# Nanobody design notebook: NlpC/P60 domain-containing protein from *Priestia koreensis*

Target, NlpC/P60 domain-containing protein (possibly one domain of it): MSTETLKNLGSPVPVSDMQPGDLVFFDTYKKDGHVGIYAGNGKFLECQGKTGVYIADMSKGYFQRKFNGRVRRI

Starting nanobody, numbered sequentially from its first residue: QVQLVESGGGLVRPGGSLRLSCAASGSDLSDSLFGWYRQAPGKQRELVARIKDGIPLEYADSVKGRFTISRDNAKNAVYLQMNSLKPEDTAVYYCNAFLVTARLPSYWGQGTQVTVSS

Computed backbone of the complex, before any changes:
């Protein structure tokens, strides 16, 4: 399922209500170009191409800067 | 400590315009996500517009083309220019600042009432 499809999946969630399991979106090479599953404590799960699922950090660095505030609850 | 104060609400006729302001104080919020939300009686609070780094990121479909979010870093303020107002825009409008840290702190203003009526 593409990031374009995922950005409208489930219900919108205000950033203040973000919980583990919510989808979080980032403006990488394009608007909503990257999506992950929030895992709590500023961390999220992401897929990197074909190689697997990784834990990444949205509380600092690259993904902190790229987080666009879109949160979806399935 | 962070404080957000909304202003600019009021009573306006359909087709009119209002400009909401959100004055932020307390901490350096330059890296924050700012948003305007609104809540009408009996409804859930909904996103109206979101901005980061002076770049608008999202508008609700119901306000696209009519509302414009902007930020003035020098004045530490976020604005919502509301044009072509409709009765369905009647709500309390809230400013939100969200910090993307490990704790994800979020700050809300007290709200400003916008009423669009004949």
């Amino acid at each position: 399922m593409s990031t374009e499809t995922l950005k409208n999946l489930g219900s919108p969630v205000p950033v203040s209500d973000m919980q583990p399991g919510d989808l979080v979106f980032f403006d990488t090479y394009k608007k909503d170009g990257h999506v992950g599953i929030y895992a709590g404590n500023g961390k999220f799960l992401e897929c990197q191409g074909k190689t697997g699922v990784y834990i990444a950090d949205m509380s600092k660095g690259y993904f902190q800067r790229k987080f666009n505030g879109r949160v979806r609850r399935i | 400590q962070v404080q957000l104060v909304e202003s600019g609400g009021g009573l306006v006729r359909p087709g009119g315009s209002l400009r909401l302001s959100c004055a932020a104080s307390g901490s350096d919020l330059s890296d924050s996500l700012f948003g305007w939300y609104r809540q009408a009686p009996g409804k859930q609070r909904e996103l109206v517009a979101r901005i980061k780094d002076g770049i608008p990121l999202e508008y609700a479909d119901s306000v696209k083309g009519r509302f414009t979010i902007s930020r003035d870093n020098a004045k530490n303020a976020v604005y919502l220019q509301m044009n072509s107002l409709k009765p369905e825009d009647t709500a309390v409008y809230y400013c939100n600042a969200f910090l993307v840290t490990a704790r994800l702190p979020s700050y809300w203003g007290q709200g400003t009432q916008v009423t669009v009526s004949s």

Nothing here was measured in a laboratory: the structures are computed, and each effect was called from a structure prediction model's own score for the interface.

## Position 52 in CDR2, facing target residues 64 to 67

The first variant carried one mutation, K52G, in CDR2 of the binder. It is predicted to weaken binding. In the parent, the side chain of Lys52 hydrogen-bonded to the backbone of target residues Gln64, Arg65 and Phe67 and packed against Arg65. Glycine has no side chain, so it could offer none of this, which probably accounts for the loss. The model did not place the variant securely enough for new contacts to be read. The parent stayed as it was.

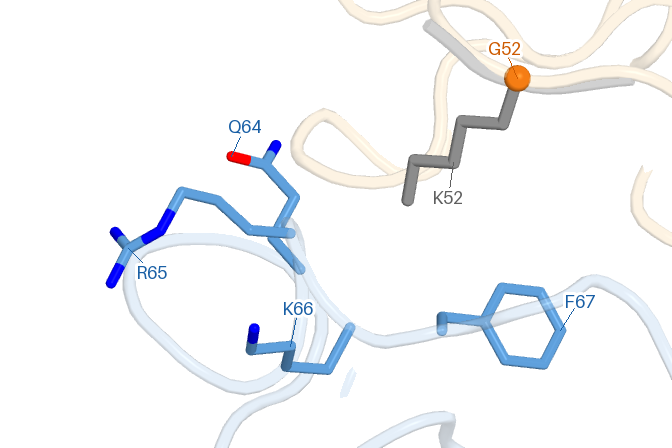
K52G laid onto the parent's pose, with the old side chain in gray, the new residue in orange and target residues Gln64, Arg65, Lys66 and Phe67 in blue. The close-ups each come from a single predicted structure, whose polar contacts are dashed; the discussion ignores those that don't recur across predictions.

The next variant paired S32A in CDR1 with K52R in CDR2. Computed binding went up. Ser32 had no lasting contact with the target, and neither did Ala32. Arg52 kept the positive charge of Lys52, the packing on Arg65 and the side-chain hydrogen bonds to the backbone of Gln64 and Phe67, but not the one to Arg65. The backbone of the binder's Val100 also lost a hydrogen bond to Gln64. On paper the contacts shrank, so they do not explain the gain, nor can it be divided between the two mutations. Both were carried forward, and the parent now had Ala32 and Arg52.

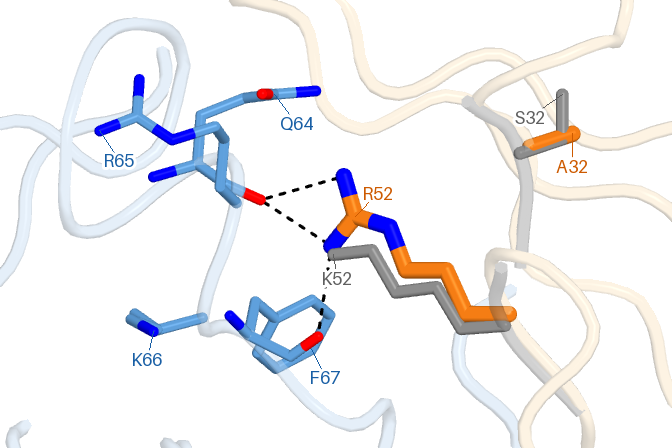
K52R and S32A beside target residues Gln64, Arg65, Lys66 and Phe67.

## CDR2 and CDR3 changed together

L57N in CDR2 was combined with A102Q in CDR3, and the pair is predicted to weaken binding greatly. In the parent, the backbone of Leu57 hydrogen-bonded to the target's Lys31 while its side chain packed on Asn68. Ala102 only grazed Tyr38, Asn41, Gly42 and Ser59. Asparagine swaps a greasy side chain for a polar one, and glutamine is much bulkier than alanine; either change could have hurt. With both made at once and no reliable placement, the blame cannot be assigned. The parent was kept.

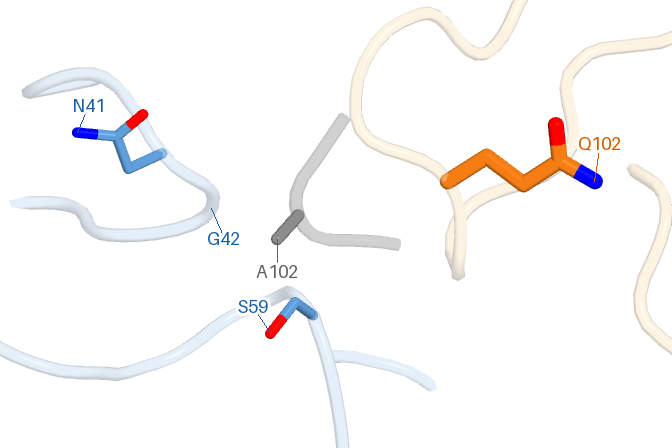
A102Q laid onto the parent's pose, with target residues Asn41, Gly42 and Ser59.

Another pairing, R52K with V100F, also came out with weaker predicted binding, though the drop was less severe. Lys52 reproduced the contacts of Arg52: side-chain hydrogen bonds to the backbone of Gln64 and Phe67, and packing on Arg65. The larger shift was in CDR3. Val100 had packed on the target's Met58, Gln64 and Phe67; Phe100 packed instead on Met18, Tyr38, Gly42, Met58 and Ser59. Meanwhile the binder's Leu104 lost its packing on Met18 and Tyr38, and the backbone of Asp31 gained a hydrogen bond to Gln64. A likely reading is that the bulky Phe100 took over surface Leu104 had been using, so that one contact replaced another. The share owed to Lys52 remains unknown. Neither mutation was kept.

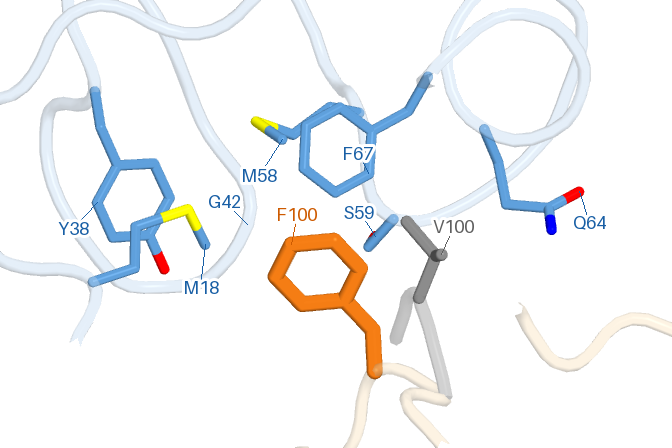
V100F beside target residues Met18, Tyr38, Gly42, Met58, Ser59, Gln64 and Phe67.

## CDR2 and CDR1 around target residues 67 to 70

R50K and E58S, both in CDR2, were made together, and computed binding fell sharply. The side chain of Arg50 had hydrogen-bonded to the backbone of the target's Gly69 and packed on that residue, while Glu58 had formed a salt bridge with Arg70. Serine carries no charge and cannot form that salt bridge; lysine keeps the positive charge of arginine but has a different shape. Either mutation might be responsible, and the variant's own contacts were too uncertain to help. The parent was unchanged.

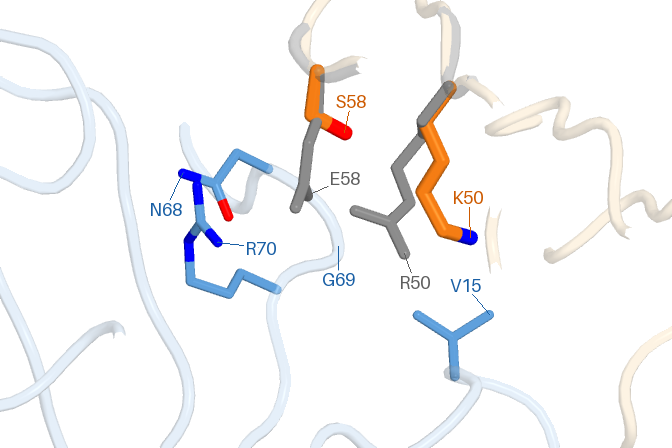
R50K and E58S laid onto the parent's pose, with target residues Val15, Asn68, Gly69 and Arg70.

L33I in CDR1 came together with L57F in CDR2. This variant, too, is predicted to bind far more weakly. Leu33 had packed on the target's Phe67 and Asn68; Leu57 had packed on Asn68 and hydrogen-bonded through its backbone to Lys31. All the side chains involved, old and new, are hydrophobic, so lost greasiness is not the explanation. Shape or size may be, since phenylalanine is larger than leucine and isoleucine branches differently, but no dependable pose was available to show it. The parent kept both leucines.

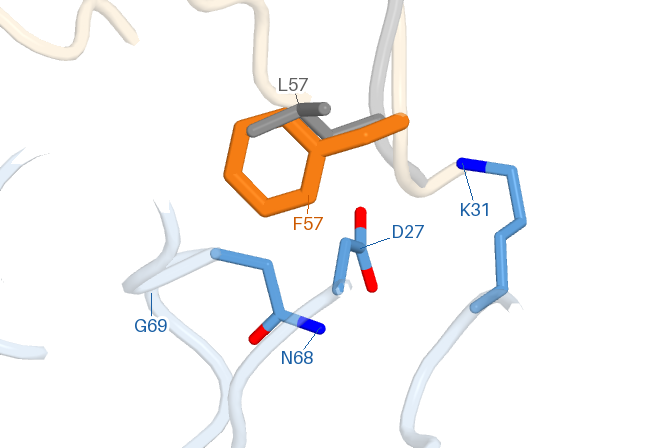
L57F laid onto the parent's pose, with target residues Asp27, Lys31, Asn68 and Gly69.

## The middle of CDR3

V100G and A102P changed two nearby CDR3 positions, and predicted binding was much weaker. Val100 had packed on the target's Met58, Gln64 and Phe67, whereas Ala102 had made only light contact with Tyr38, Asn41, Gly42 and Ser59. Glycine leaves nothing to pack where valine had been, a plausible source of loss. Proline also stiffens a loop, so its part cannot be ruled out. Contacts in the variant could not be read with confidence, and the parent stood.

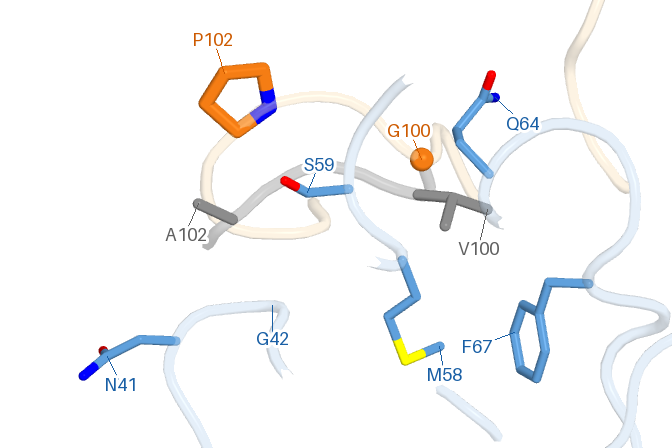
V100G and A102P beside target residues Asn41, Gly42, Met58, Ser59, Gln64 and Phe67.

F98L was tested alongside T101Q, again within CDR3. The model called for a large loss of binding. Phe98 had packed on the target's Val15 and Phe67, while Thr101 had no more than a light touch on Ser59. Leucine is still hydrophobic but lacks the aromatic ring, which may have mattered beside Phe67. Because Gln101 arrived at the same time, this remains a suspicion. The parent retained Phe98 and Thr101.

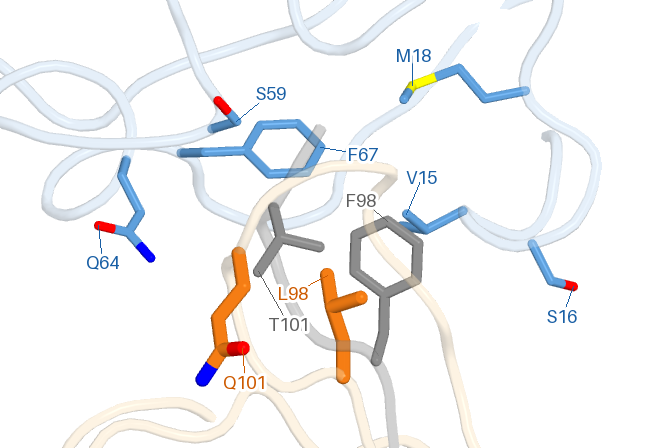
F98L and T101Q beside target residues Val15, Ser16, Met18, Ser59, Gln64 and Phe67.

## The two CDR2 arginines

R50E was made alone, and it is predicted to weaken binding greatly. Here the effect belongs to a single position. Arg50 had used its side chain to hydrogen-bond to the backbone of the target's Gly69, and had packed there as well. Glutamate reverses the charge and cannot replace arginine's hydrogen-bonding group, which probably explains the fall. No trustworthy new contacts emerged, and Arg50 remained in the parent.

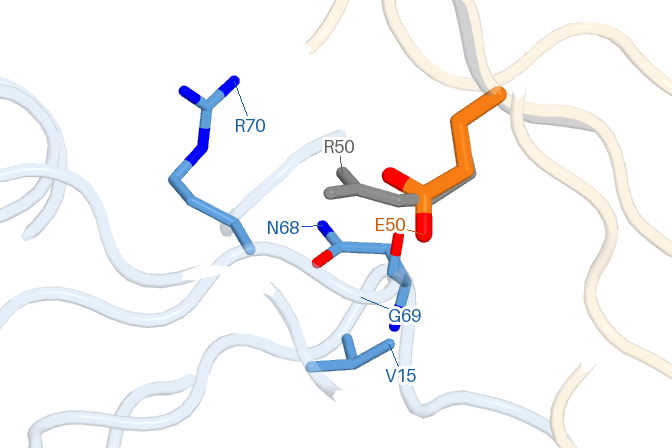
R50E laid onto the parent's pose, with target residues Val15, Asn68, Gly69 and Arg70.

R52L in CDR2 was joined by S106N in CDR3, and computed binding dropped steeply. Arg52 had hydrogen-bonded through its side chain to the backbone of Gln64 and Phe67 and packed on Arg65; Ser106 had packed on the target's Ser16. Leucine can pack but cannot make side-chain hydrogen bonds, a reasonable explanation for at least part of the damage. What Asn106 did could not be separated from it. Neither mutation was retained.

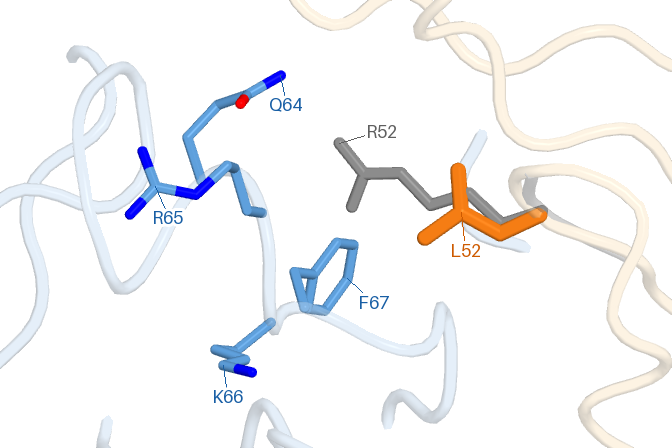
R52L laid onto the parent's pose, with target residues Gln64, Arg65, Lys66 and Phe67.

R52L was then tried by itself. Predicted binding again fell by a large margin. Leucine at position 52 is therefore enough to cause a severe loss without any help from Asn106, whose own effect stays unknown. The inference is the same: an uncharged, purely hydrophobic side chain cannot supply the hydrogen bonds Arg52 made to the backbone of Gln64 and Phe67. Arg52 stayed in the parent.

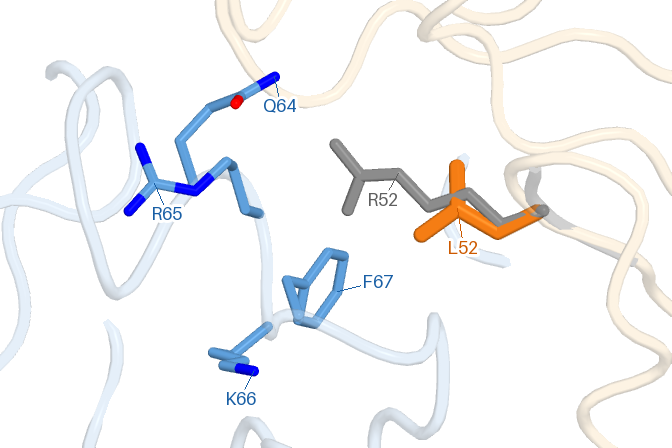
R52L, as a single mutation, laid onto the parent's pose with target residues Gln64, Arg65, Lys66 and Phe67.

## Position 104 in CDR3, facing Met18 and Tyr38

A single CDR3 mutation, L104F, is predicted to strengthen binding. Leu104 had packed on the target's Met18 and Tyr38. Phe104 held both and also packed on Gly42, Met58 and Ser59. Elsewhere in the binder, Phe98 gained packing on Ser16 and the backbone of Val100 gained a hydrogen bond to Gln64, while Val100 gave up its packing on Met58. The larger aromatic side chain probably helped by covering more of this mostly hydrophobic patch. The parent now carried Phe104 as well as Ala32 and Arg52.

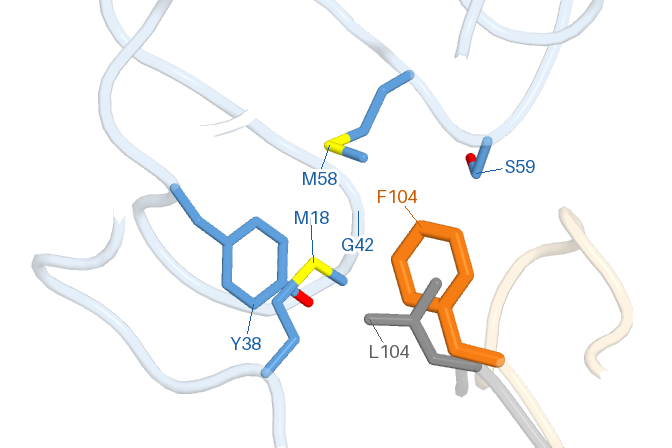
L104F beside target residues Met18, Tyr38, Gly42, Met58 and Ser59.

## CDR2 revisited, positions 50 to 53

With Phe104 in place, R50K was made alone, and computed binding went down by a wide margin. Lysine preserves the positive charge, so charge by itself does not seem to be what position 50 needs. Arginine's larger, flatter end group, which had hydrogen-bonded to the backbone of the target's Gly69 and packed there, appears hard to replace. The result also shows that Lys50 could have caused a heavy loss in the earlier pairing with E58S, leaving the effect of Ser58 open. Arg50 was kept.

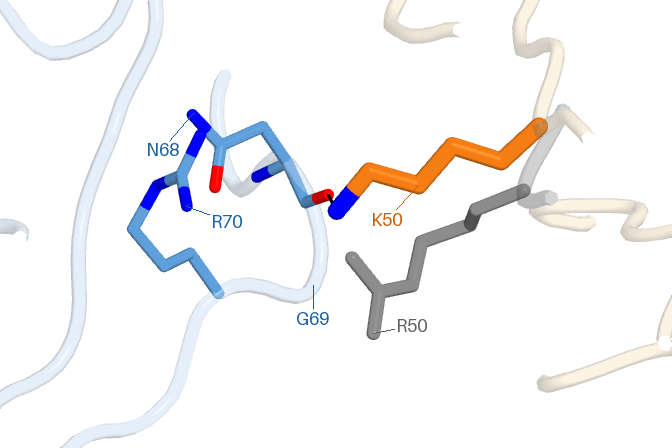
R50K beside target residues Asn68, Gly69 and Arg70.

R52L was repeated on this newer parent, and it is again predicted to weaken binding severely. The extra packing from Phe104 did not make up for the change. As before, leucine could not provide the side-chain hydrogen bonds that Arg52 made to the backbone of Gln64 and Phe67, the likeliest reason for the loss. The parent did not change.

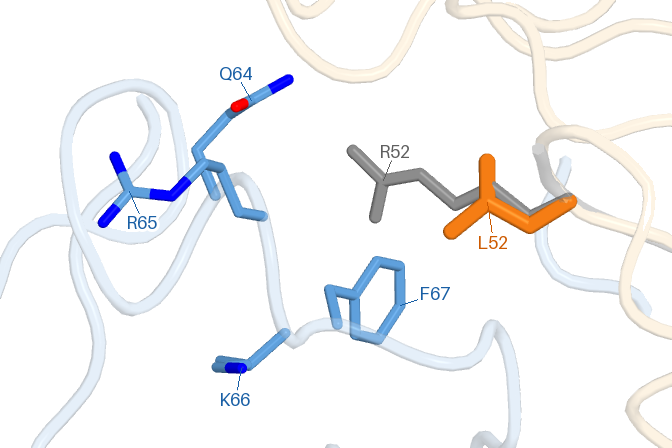
R52L laid onto the pose of the parent carrying Phe104, with target residues Gln64, Arg65, Lys66 and Phe67.

D53G, next door in CDR2, raised computed binding. Asp53 had no lasting contact with the target, and Gly53 had none either, so the interface offers no direct explanation. Glycine is smaller, uncharged and more flexible, and any of these might act through the loop, but nothing in the contacts singles one out. Gly53 joined the parent.

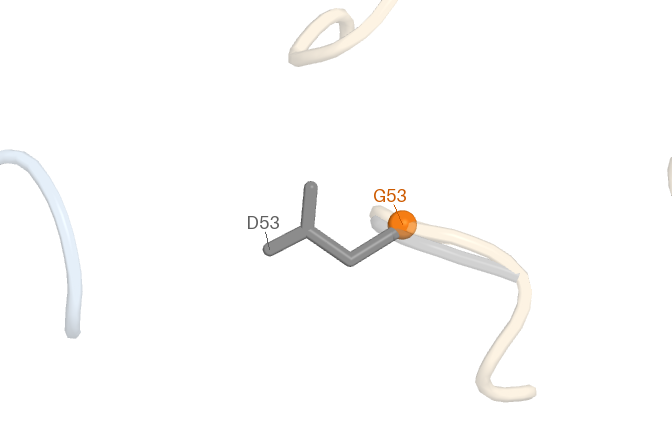
D53G, with no target residue close enough to be drawn.

R52H put histidine in place of Arg52, and the predicted loss of binding was large. Histidine can form hydrogen bonds, but it is shorter than arginine and usually carries little positive charge at neutral pH. It probably could not match the reach of Arg52 to the backbone of Gln64 and Phe67 or its packing on Arg65, although no reliable pose was there to confirm this. Arg52 remained.

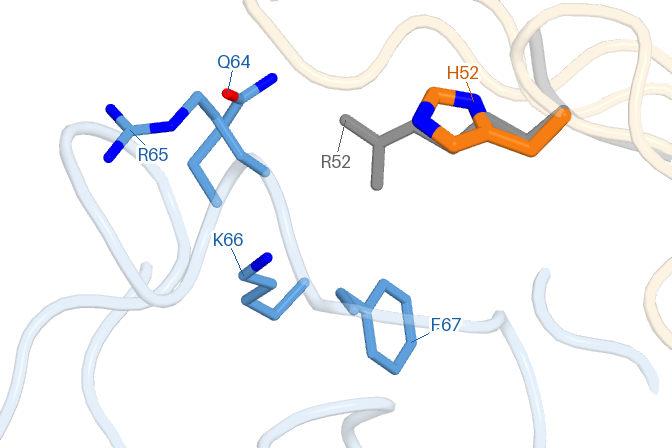
R52H laid onto the parent's pose, with target residues Gln64, Arg65, Lys66 and Phe67.

## CDR1 position 33 and CDR3 position 99

L33I in CDR1 was paired with L99E in CDR3, and the combination is predicted to strengthen binding. Leu33 had packed on the target's Phe67, Asn68 and Gly69; Ile33 kept the first two and lost Gly69. Neither Leu99 nor Glu99 held a stable contact with the target. The contacts therefore do not account for the gain, and it cannot be credited to either mutation. Ile33 was at least tolerated in this setting, unlike the earlier pairing with Phe57 on an older parent. Both mutations were carried forward.

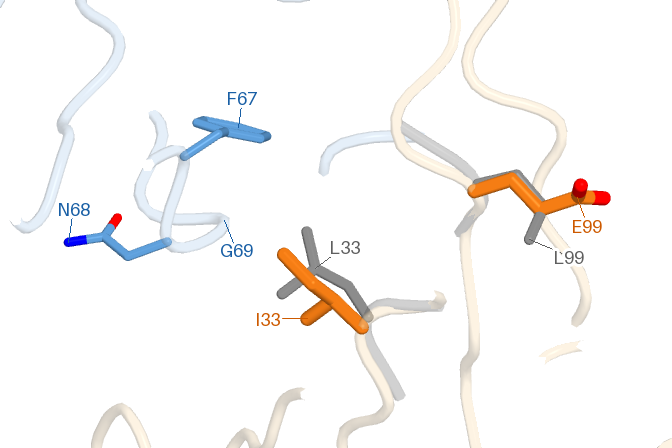
L33I and L99E, with target residues Phe67, Asn68 and Gly69.

## The best design and what this target wants

This last parent was the best design overall, with computed binding far above the starting nanobody's. It carries S32A, L33I, K52R, D53G, L99E and L104F: QVQLVESGGGLVRPGGSLRLSCAASGSDLSDAIFGWYRQAPGKQRELVARIRGGIPLEYADSVKGRFTISRDNAKNAVYLQMNSLKPEDTAVYYCNAFEVTARFPSYWGQGTQVTVSS

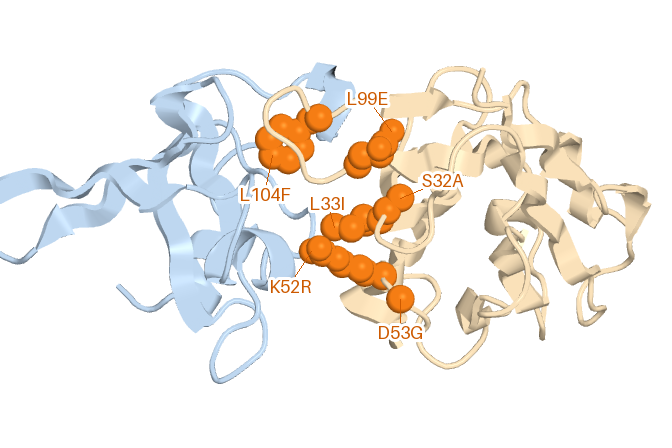
The whole complex, target in pale blue and binder in pale orange, with the side chains that differ from the start shown as orange spheres.

The predictions favor a binder that holds target residues 64 to 70 with two CDR2 arginines. Position 50 has the clearest demand: arginine, contacting Gly69, with glutamate and even lysine each costing much on their own. Position 52 favors a long, positively charged side chain that can hydrogen-bond to the backbone around Gln64 and Phe67. Glycine, leucine and histidine all lost there. Arginine looks preferable to lysine, but those two were only compared alongside other mutations.

In CDR3, position 104 favors a large aromatic side chain over Met18, Tyr38 and Met58. That preference does not extend to position 100, where valine outdid both phenylalanine and glycine, though each came with a second change. Keeping Phe98 against Val15 and Phe67 also looks prudent, on similarly paired evidence.

Around Asn68, hydrophobic side chains suit positions 33 and 57. Leucine is the safer choice at 57, since asparagine and phenylalanine both appeared in failed pairs, while isoleucine at 33 succeeded in one pair and failed in another. Glu58 is worth keeping for its modelled salt bridge with Arg70, although its replacement was never tested alone. The separate effects of changes at 101, 102 and 106 also remain unresolved.

Finally, positions without direct contact still matter in the predictions. Glycine at 53 helped by itself, whereas alanine at 32 and glutamate at 99 were only present in pairs that gained. What the predictions most clearly advise against is trading away either CDR2 arginine.